# An antibody Fv against a FAS1 domain-containing protein from Rubrivirga

Target, the Rubrivirga FAS1 domain-containing protein: MTQPELSTLVAAVQRADLVSALNGPGPYTVFAPIDPAWTMDLGEIDDDQLADVLTYHVVEGDYRSTELTDGMTLETLNGEELTIQTLQNRDPMMKVDDADIVYADIESSNGRVHLINLVLDPTRGSGAQ

Starting heavy and light variable domains, each numbered sequentially from its first residue: VH: EVQLQQSGAELVRAGSSVKMSCKASGYTFTDPNMNWVKQRPGQGLEWIGYIDPEDGETKYNEKFKGKTTLTVDKSSSTAYMQLRSLTSEDSAVYFCARAFGPVNPGTLGYWGQGTTLTVSS VL: DIQMTQTTSSLSASLGDRVTISCRASQDILMVLNWYQQKPDGTVKLLIYYASLLHSGVPSRFSGSGSGTDYSLTISNLEQEDIATYFCQQNLDEPFTFGGGTKLEIK

Predicted starting complex, target first:
């Protein structure tokens, strides 16, 4: 992962000891929060909570943005589901949960990365928001 | 390398129509949207609309909807813009501009060189 | 339609200066804002998308910031090649609209 906008995500993955898991055979699709998306102090959450959050950003499979359709759900490594929404008249035109996908389809050796503007919350689920 | 080559300058009479072209190379023509932008001297930039080259679906700025028709020819990787019922207000430089990604239909990642249109009375 | 305003239409600065160009939206645009550079020969390039993300190949001396209705483009070490007109664009809602541009000249 060589994107300079993802330094906080990289540090979080290392702290949660998820590097080996995410270097697995894949393919994986990662919804990667950009550095400004991190509104929390990482020093205030424990490693297990961080791992739960981070694994909610990872889906097994290689999902191109063109394969993500309105209303589609994706089961994460956390076990909870993400929901895709497409938007009319807007750019960026696609959300995952509450986050905008600000840039899509960055290829990696074992998958794909989509940049997002919010850290996804596995404890909110798909309930009424 | 993404390249957008636009057709040459046009001098046309008021009341007529014109069709200008934008030939794309260096990428898969049908994947990203093609946008068009108008620039009059001293007036800045106006977004005209875009076309999805895969299926020909268009979105227009309402200001241009009766003035403009966007089309594509997939076999030649060329996008077209037709302007009708020309007036002096249509005199401008017109750019084609490719979306920089599939989720960013109006973020103009790559631009053509522009086509200057002059409408004479 | 969302109106985009660049109140400074032209700006002069010296080589090596730090220059800030402002853009204001008529409503909250949730950081859905791009910056473009148009060189004197007319060529246009995307500099920044989503308020602060640099497009590929853009020099790191360019940066973007802002939120809500107020946004800025900063050039931290002005170079001769930065002579251009700079436009902001909102993409929150169609029609996607541009600011009027800020022409940057070097003394």

All structures were computed rather than measured, as was every verdict on whether a swap strengthened, weakened or maintained binding.

1. Light N91D was predicted to impair binding severely, so the starting sequence remained the working design. Light N91, in CDR-L3, had rested against target D91 and hydrogen-bonded to it through both backbone and side chain. Aspartate kept the backbone bond but set one negative charge beside another. That repulsion probably outweighed the contacts gained elsewhere, which included a salt bridge from heavy D31 to target R64.

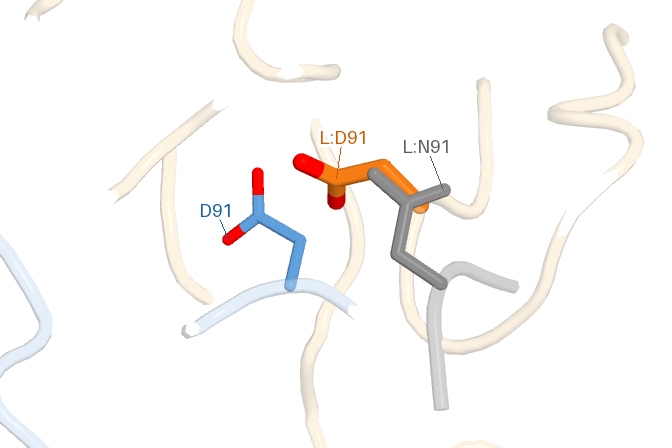
Light N91D beside target D91, with the old side chain in gray, the new one in orange and the target in blue. Each close-up shows one of several predicted models, with close polar atoms joined by dashes; the text counts only contacts that most of the models share.

2. Light S52F came out ahead in the prediction and became the working design. The small serine in CDR-L2 had made no lasting contact with the target, whereas phenylalanine reached target I34 and P36. Both are nonpolar, so covering them with an aromatic ring likely added hydrophobic contact at a position that had been idle.

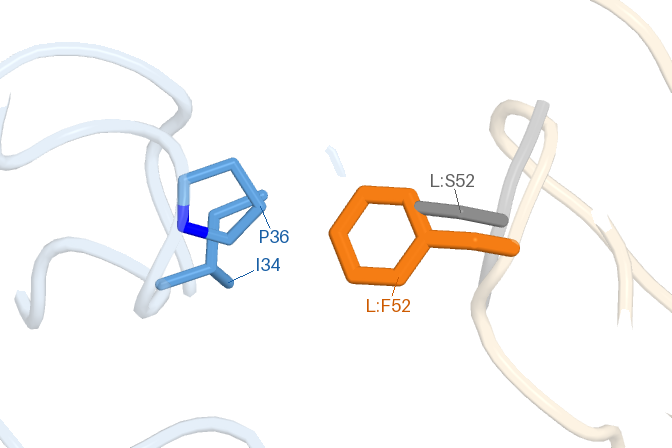
Light S52F with target I34 and P36.

3. Heavy T107V fell far behind in the prediction and was discarded. Heavy T107, in CDR-H3, had hydrogen-bonded to target D91 through its backbone and its hydroxyl. Valine is almost the same shape but has a methyl in place of that hydroxyl. The mutant could not be placed reliably on the target, which suggests that the target's carboxylate needed a hydrogen-bond donor here.

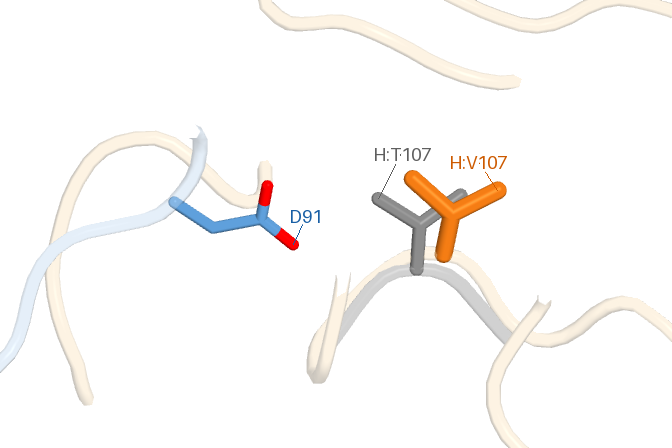
Heavy T107V with target D91.

4. Heavy F100I/V103A with light Y50F was predicted to impair binding greatly, and the working design stood. Heavy I100 still touched target Y103. Heavy A103 kept its backbone bond to target M93 but lost the valine's contacts with target M94, I101 and A104. In CDR-L2, light F50 stayed against target V102 and N117 and touched P92, but had no hydroxyl to bond to N117. Both the lost packing and the lost bond were plausible costs, though their shares could not be separated.

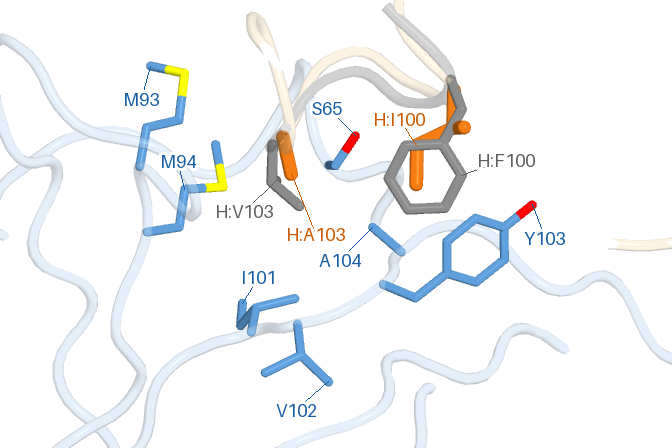
Heavy V103A and F100I, with target residues including M93, M94, I101, Y103 and A104.

5. Light V32L/Y50F/F52A came out behind in the prediction and was not kept. In CDR-L1, leucine at light 32 retained the contact with target P92 and extended to R90, while light L92 lost its own contact with R90. Light F50 again gave up the hydrogen bond to target N117, and light A52 no longer reached target I34 or P36. Mutant 2 had shown the value of that phenylalanine, so its removal probably explained part of the decline.

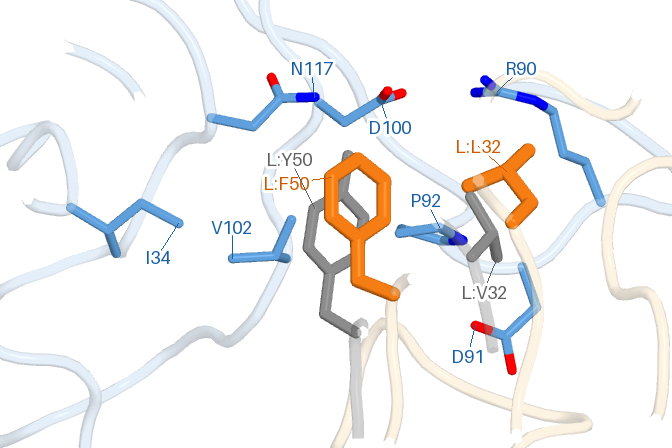
Light Y50F and V32L, with target residues including R90, P92, V102 and N117.

6. Heavy P105N with light Y50L/F96H brought a steep drop in predicted binding and was set aside. Heavy P105 had lain against target D91 and M93, light Y50 against V102 and N117, and light F96 against R90 and D91. The mutant yielded no dependable model of the complex, so its new contacts were unknown. Losing the proline may have loosened CDR-H3, and the other swaps altered aromatic surfaces, but none could be singled out.

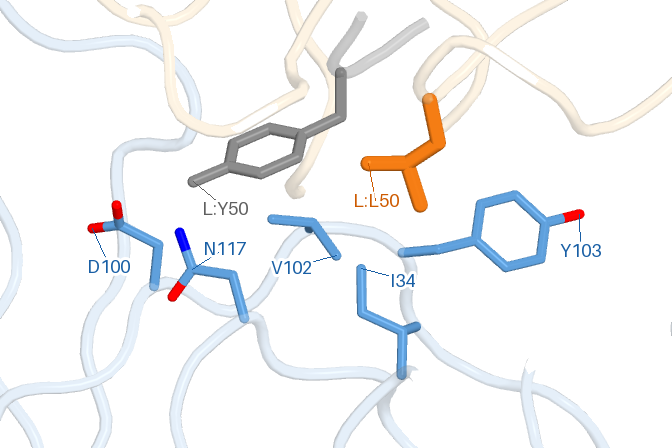
Light Y50L, with target residues including D100, V102 and N117.

7. Heavy G101N/N104L with light E94L was predicted to improve binding, and this mutant became the working design. Glycine at heavy 101 had offered no steady contact, but asparagine lay against target Y103 and A104 and hydrogen-bonded to the A104 backbone. Heavy 104 traded a bond to the backbone of target V102 for packing against D91 and P92. Light L94 stayed beside target N89 without the earlier backbone bond, and heavy V103 now also touched target Y103. The added packing and new bond may have repaid the bonds lost, although the gain belonged to the swaps as a group.

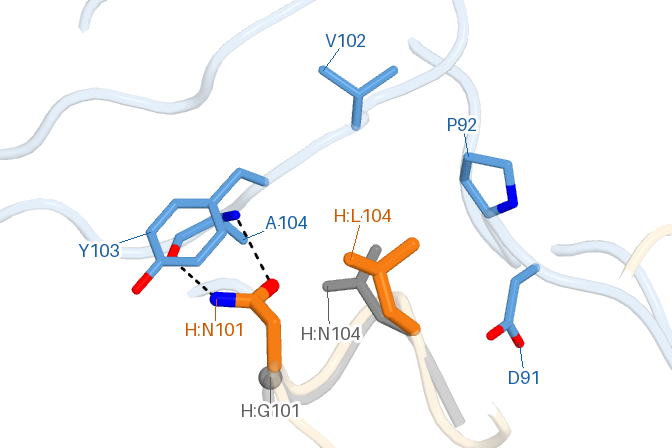
Heavy N104L and G101N with target D91, P92, V102, Y103 and A104.

8. Light N91Y was predicted to impair binding sharply and went no further. The asparagine had fitted closely against target D91, and with tyrosine there the binding geometry became uncertain. Tyrosine can donate a hydrogen bond, but its hydroxyl sits at the far end of a rigid ring, which was probably too large for the space.

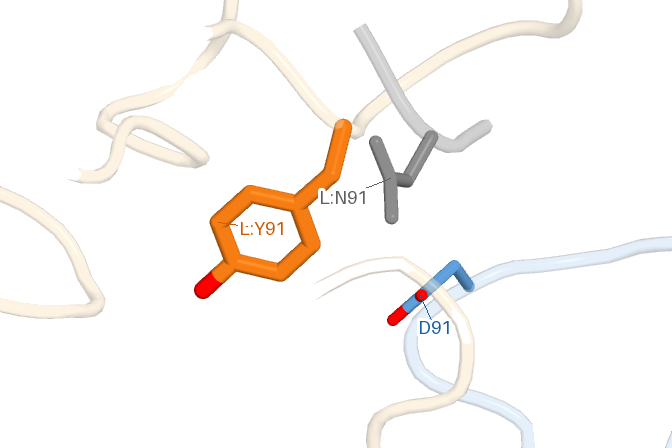
Light N91Y with target D91.

9. Heavy G106A with light Y50W/L94R came out far behind in the prediction, leaving the working design unchanged. The Fv shifted on the target. Heavy A106 lost the glycine's backbone bond to target D91. Light W50 touched target D100 and V102 but no longer P92 or N117, and light R94 left target N89 and only grazed R90, a residue of like charge. The bonds from heavy K59 to target N89 and from heavy V103 to target M93 also disappeared. Any of these larger side chains could have displaced the Fv.

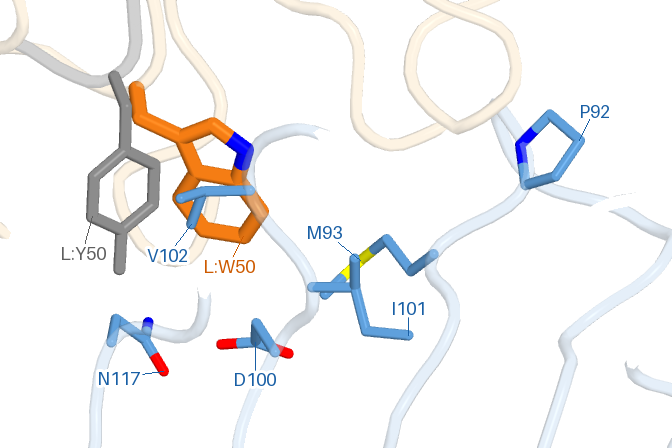
Light Y50W, with target residues including P92, D100, V102 and N117.

10. Heavy F100G/V103G with light L53V was predicted to impair binding heavily and was dropped. Heavy F100 had covered target Y103, heavy V103 had nestled among target M94, I101, Y103 and A104, and light L53 had touched target V102. No trustworthy bound arrangement emerged. Glycines remove nonpolar surface and make a loop more flexible, and either effect could have mattered. As in mutant 4, trimming heavy V103 accompanied a large loss, though neither mutant tested it alone.

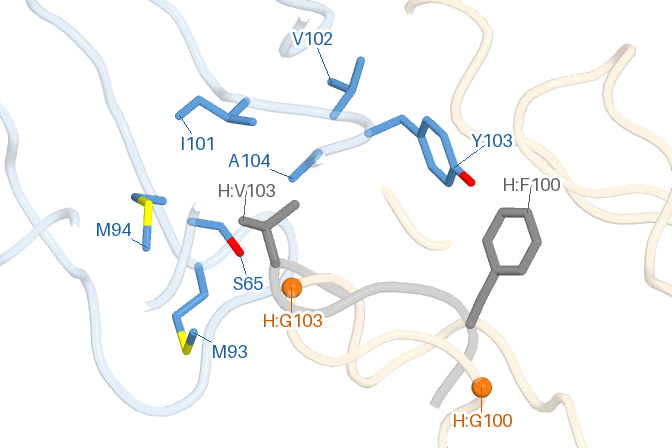
Heavy V103G and F100G, with target residues including M93, M94, I101, Y103 and A104.

11. Heavy F100L with light V32S/L92D came out ahead in the prediction and took over as the working design. Heavy L100 preserved the contact with target Y103. Light S32 hydrogen-bonded to the backbone of target D91, a residue the valine had merely touched. Light D92 formed a salt bridge with target R90, which the leucine had only brushed. Light L30 gained a backbone bond to target R90 and light Y50 a bond to target D100, while light N91 lost its side-chain bond to target D91. Better polar pairing probably helped, though no swap was isolated. Compare mutant 1, where an aspartate just one position earlier had faced an acid.

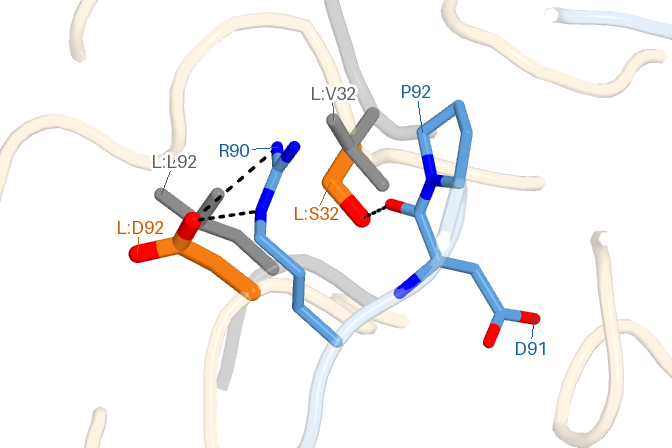
Light V32S and L92D with target R90, D91 and P92.

12. Heavy L100M/N101Q/L104S trailed by a wide margin in the prediction and was not carried forward. Heavy M100 and Q101 reproduced their predecessors' contacts. Heavy S104, however, lost target P92 and scarcely reached D91, and the unchanged heavy V103 lost its packing against target M94, I101 and Y103. The leucine may have helped seat the whole loop, but the other swaps could also have disturbed it.

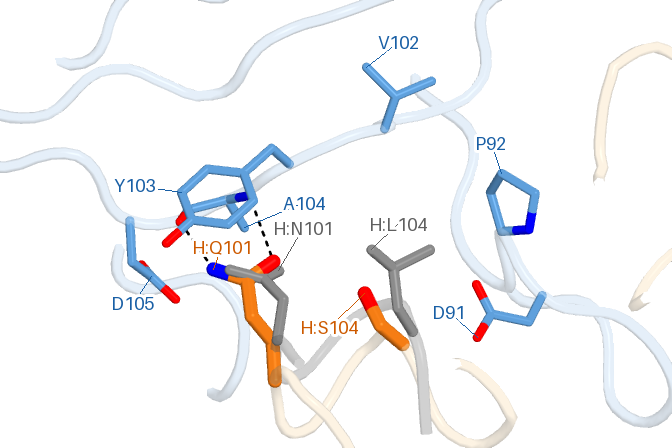
Heavy N101Q and L104S, with target residues including D91, P92, Y103 and A104.

13. Heavy N101K was predicted to impair binding, so the asparagine stayed. Lysine kept the contact with target Y103 and the bond to the A104 backbone, but no longer packed against A104 and made no salt bridge with nearby target D105. Heavy P102 picked up target T66, while heavy V103 lost target I101 and Y103. The longer side chain seemed to preserve the hydrogen bond at the expense of the surrounding fit.

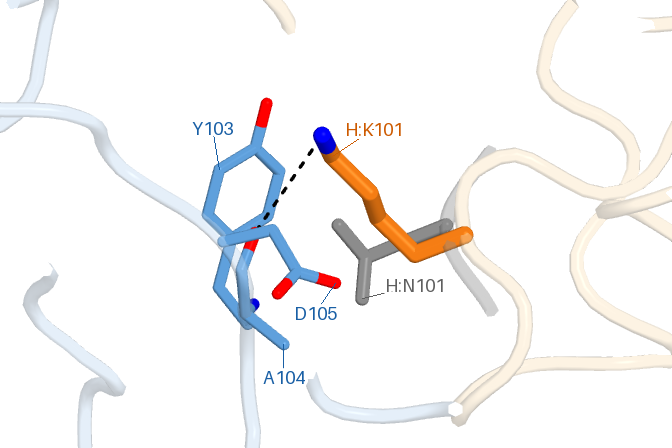
Heavy N101K with target Y103, A104 and D105.

14. Heavy L100Y/G106K with light F96L came out behind in the prediction and was not adopted. Heavy Y100 still met target Y103. Heavy K106 kept the backbone bond to target D91, added a salt bridge to it and lay along target N89 and R90, which light 96 no longer reached as a leucine. Light S32 and N91 gained hydrogen bonds, but heavy K59 lost its bond to target N89 and heavy P105 lost target D91. The new polar contacts apparently did not offset these losses, so a salt bridge was no guarantee of a gain.

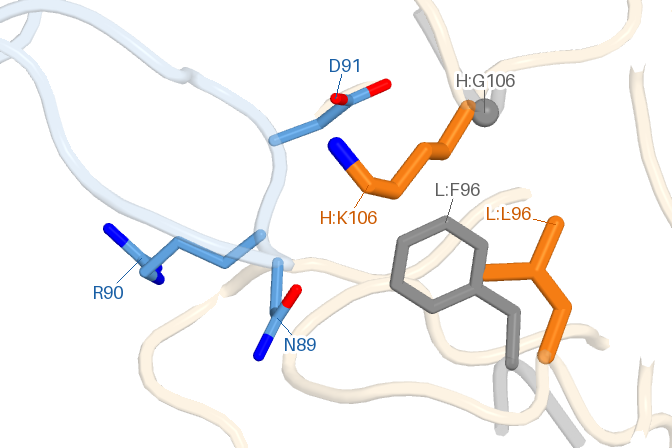
Heavy G106K and light F96L with target N89, R90 and D91.

15. Light N91W caused a large fall in predicted binding and was rejected. Even without its side-chain bond, the asparagine had stayed against target D91, backbone bonded to backbone. With tryptophan, as with tyrosine, the complex could not be modelled with confidence. Taken together, the swaps at this position suggested a tight site that tolerated neither bulk nor negative charge.

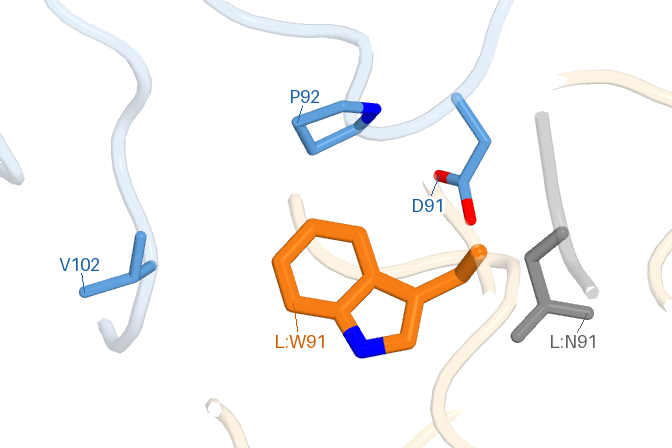
Light N91W with target D91, P92 and V102.

The best design overall was mutant 11, which carried heavy F100L/G101N/N104L and light V32S/S52F/L92D/E94L. It came out far ahead of the start in the prediction, with a confidently modelled interface.

Final sequences: VH: EVQLQQSGAELVRAGSSVKMSCKASGYTFTDPNMNWVKQRPGQGLEWIGYIDPEDGETKYNEKFKGKTTLTVDKSSSTAYMQLRSLTSEDSAVYFCARALNPVLPGTLGYWGQGTTLTVSS VL: DIQMTQTTSSLSASLGDRVTISCRASQDILMSLNWYQQKPDGTVKLLIYYAFLLHSGVPSRFSGSGSGTDYSLTISNLEQEDIATYFCQQNDDLPFTFGGGTKLEIK

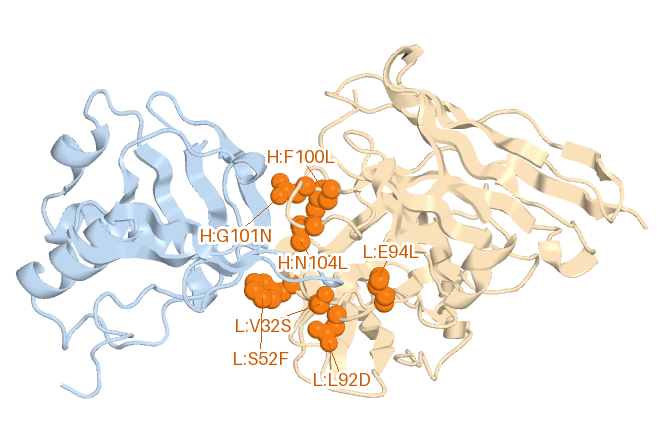
The whole final complex, with the target in pale blue, the binder in pale orange and the side chains that differ from the start as orange spheres.

Against this target, the predictions favored close, polar partners for the N89 to M93 loop, above all for D91. Single swaps supported a hydroxyl at heavy 107 and a compact, neutral asparagine at light 91. Evidence from combined swaps favored keeping heavy P105 and G106 and light F96 around this loop, with serine at light 32 and an aspartate at light 92 to pair with target R90.

On the neighboring surface, the predictions favored valine at heavy 103 against target M94, I101, Y103 and A104, leucine at heavy 104 against target P92, and a hydrophobic side chain at heavy 100 against target Y103. They also favored tyrosine at light 50, bonding to target D100 and N117. All of these preferences rested on combined swaps. Single swaps gave firmer support to asparagine over lysine at heavy 101 and to phenylalanine at light 52, covering target I34 and P36. The changes to avoid, by these predictions, were an acid or a large ring at light 91, removal of the heavy 107 hydroxyl and, less certainly, shrinking the nonpolar side chains of CDR-H3 or replacing light Y50.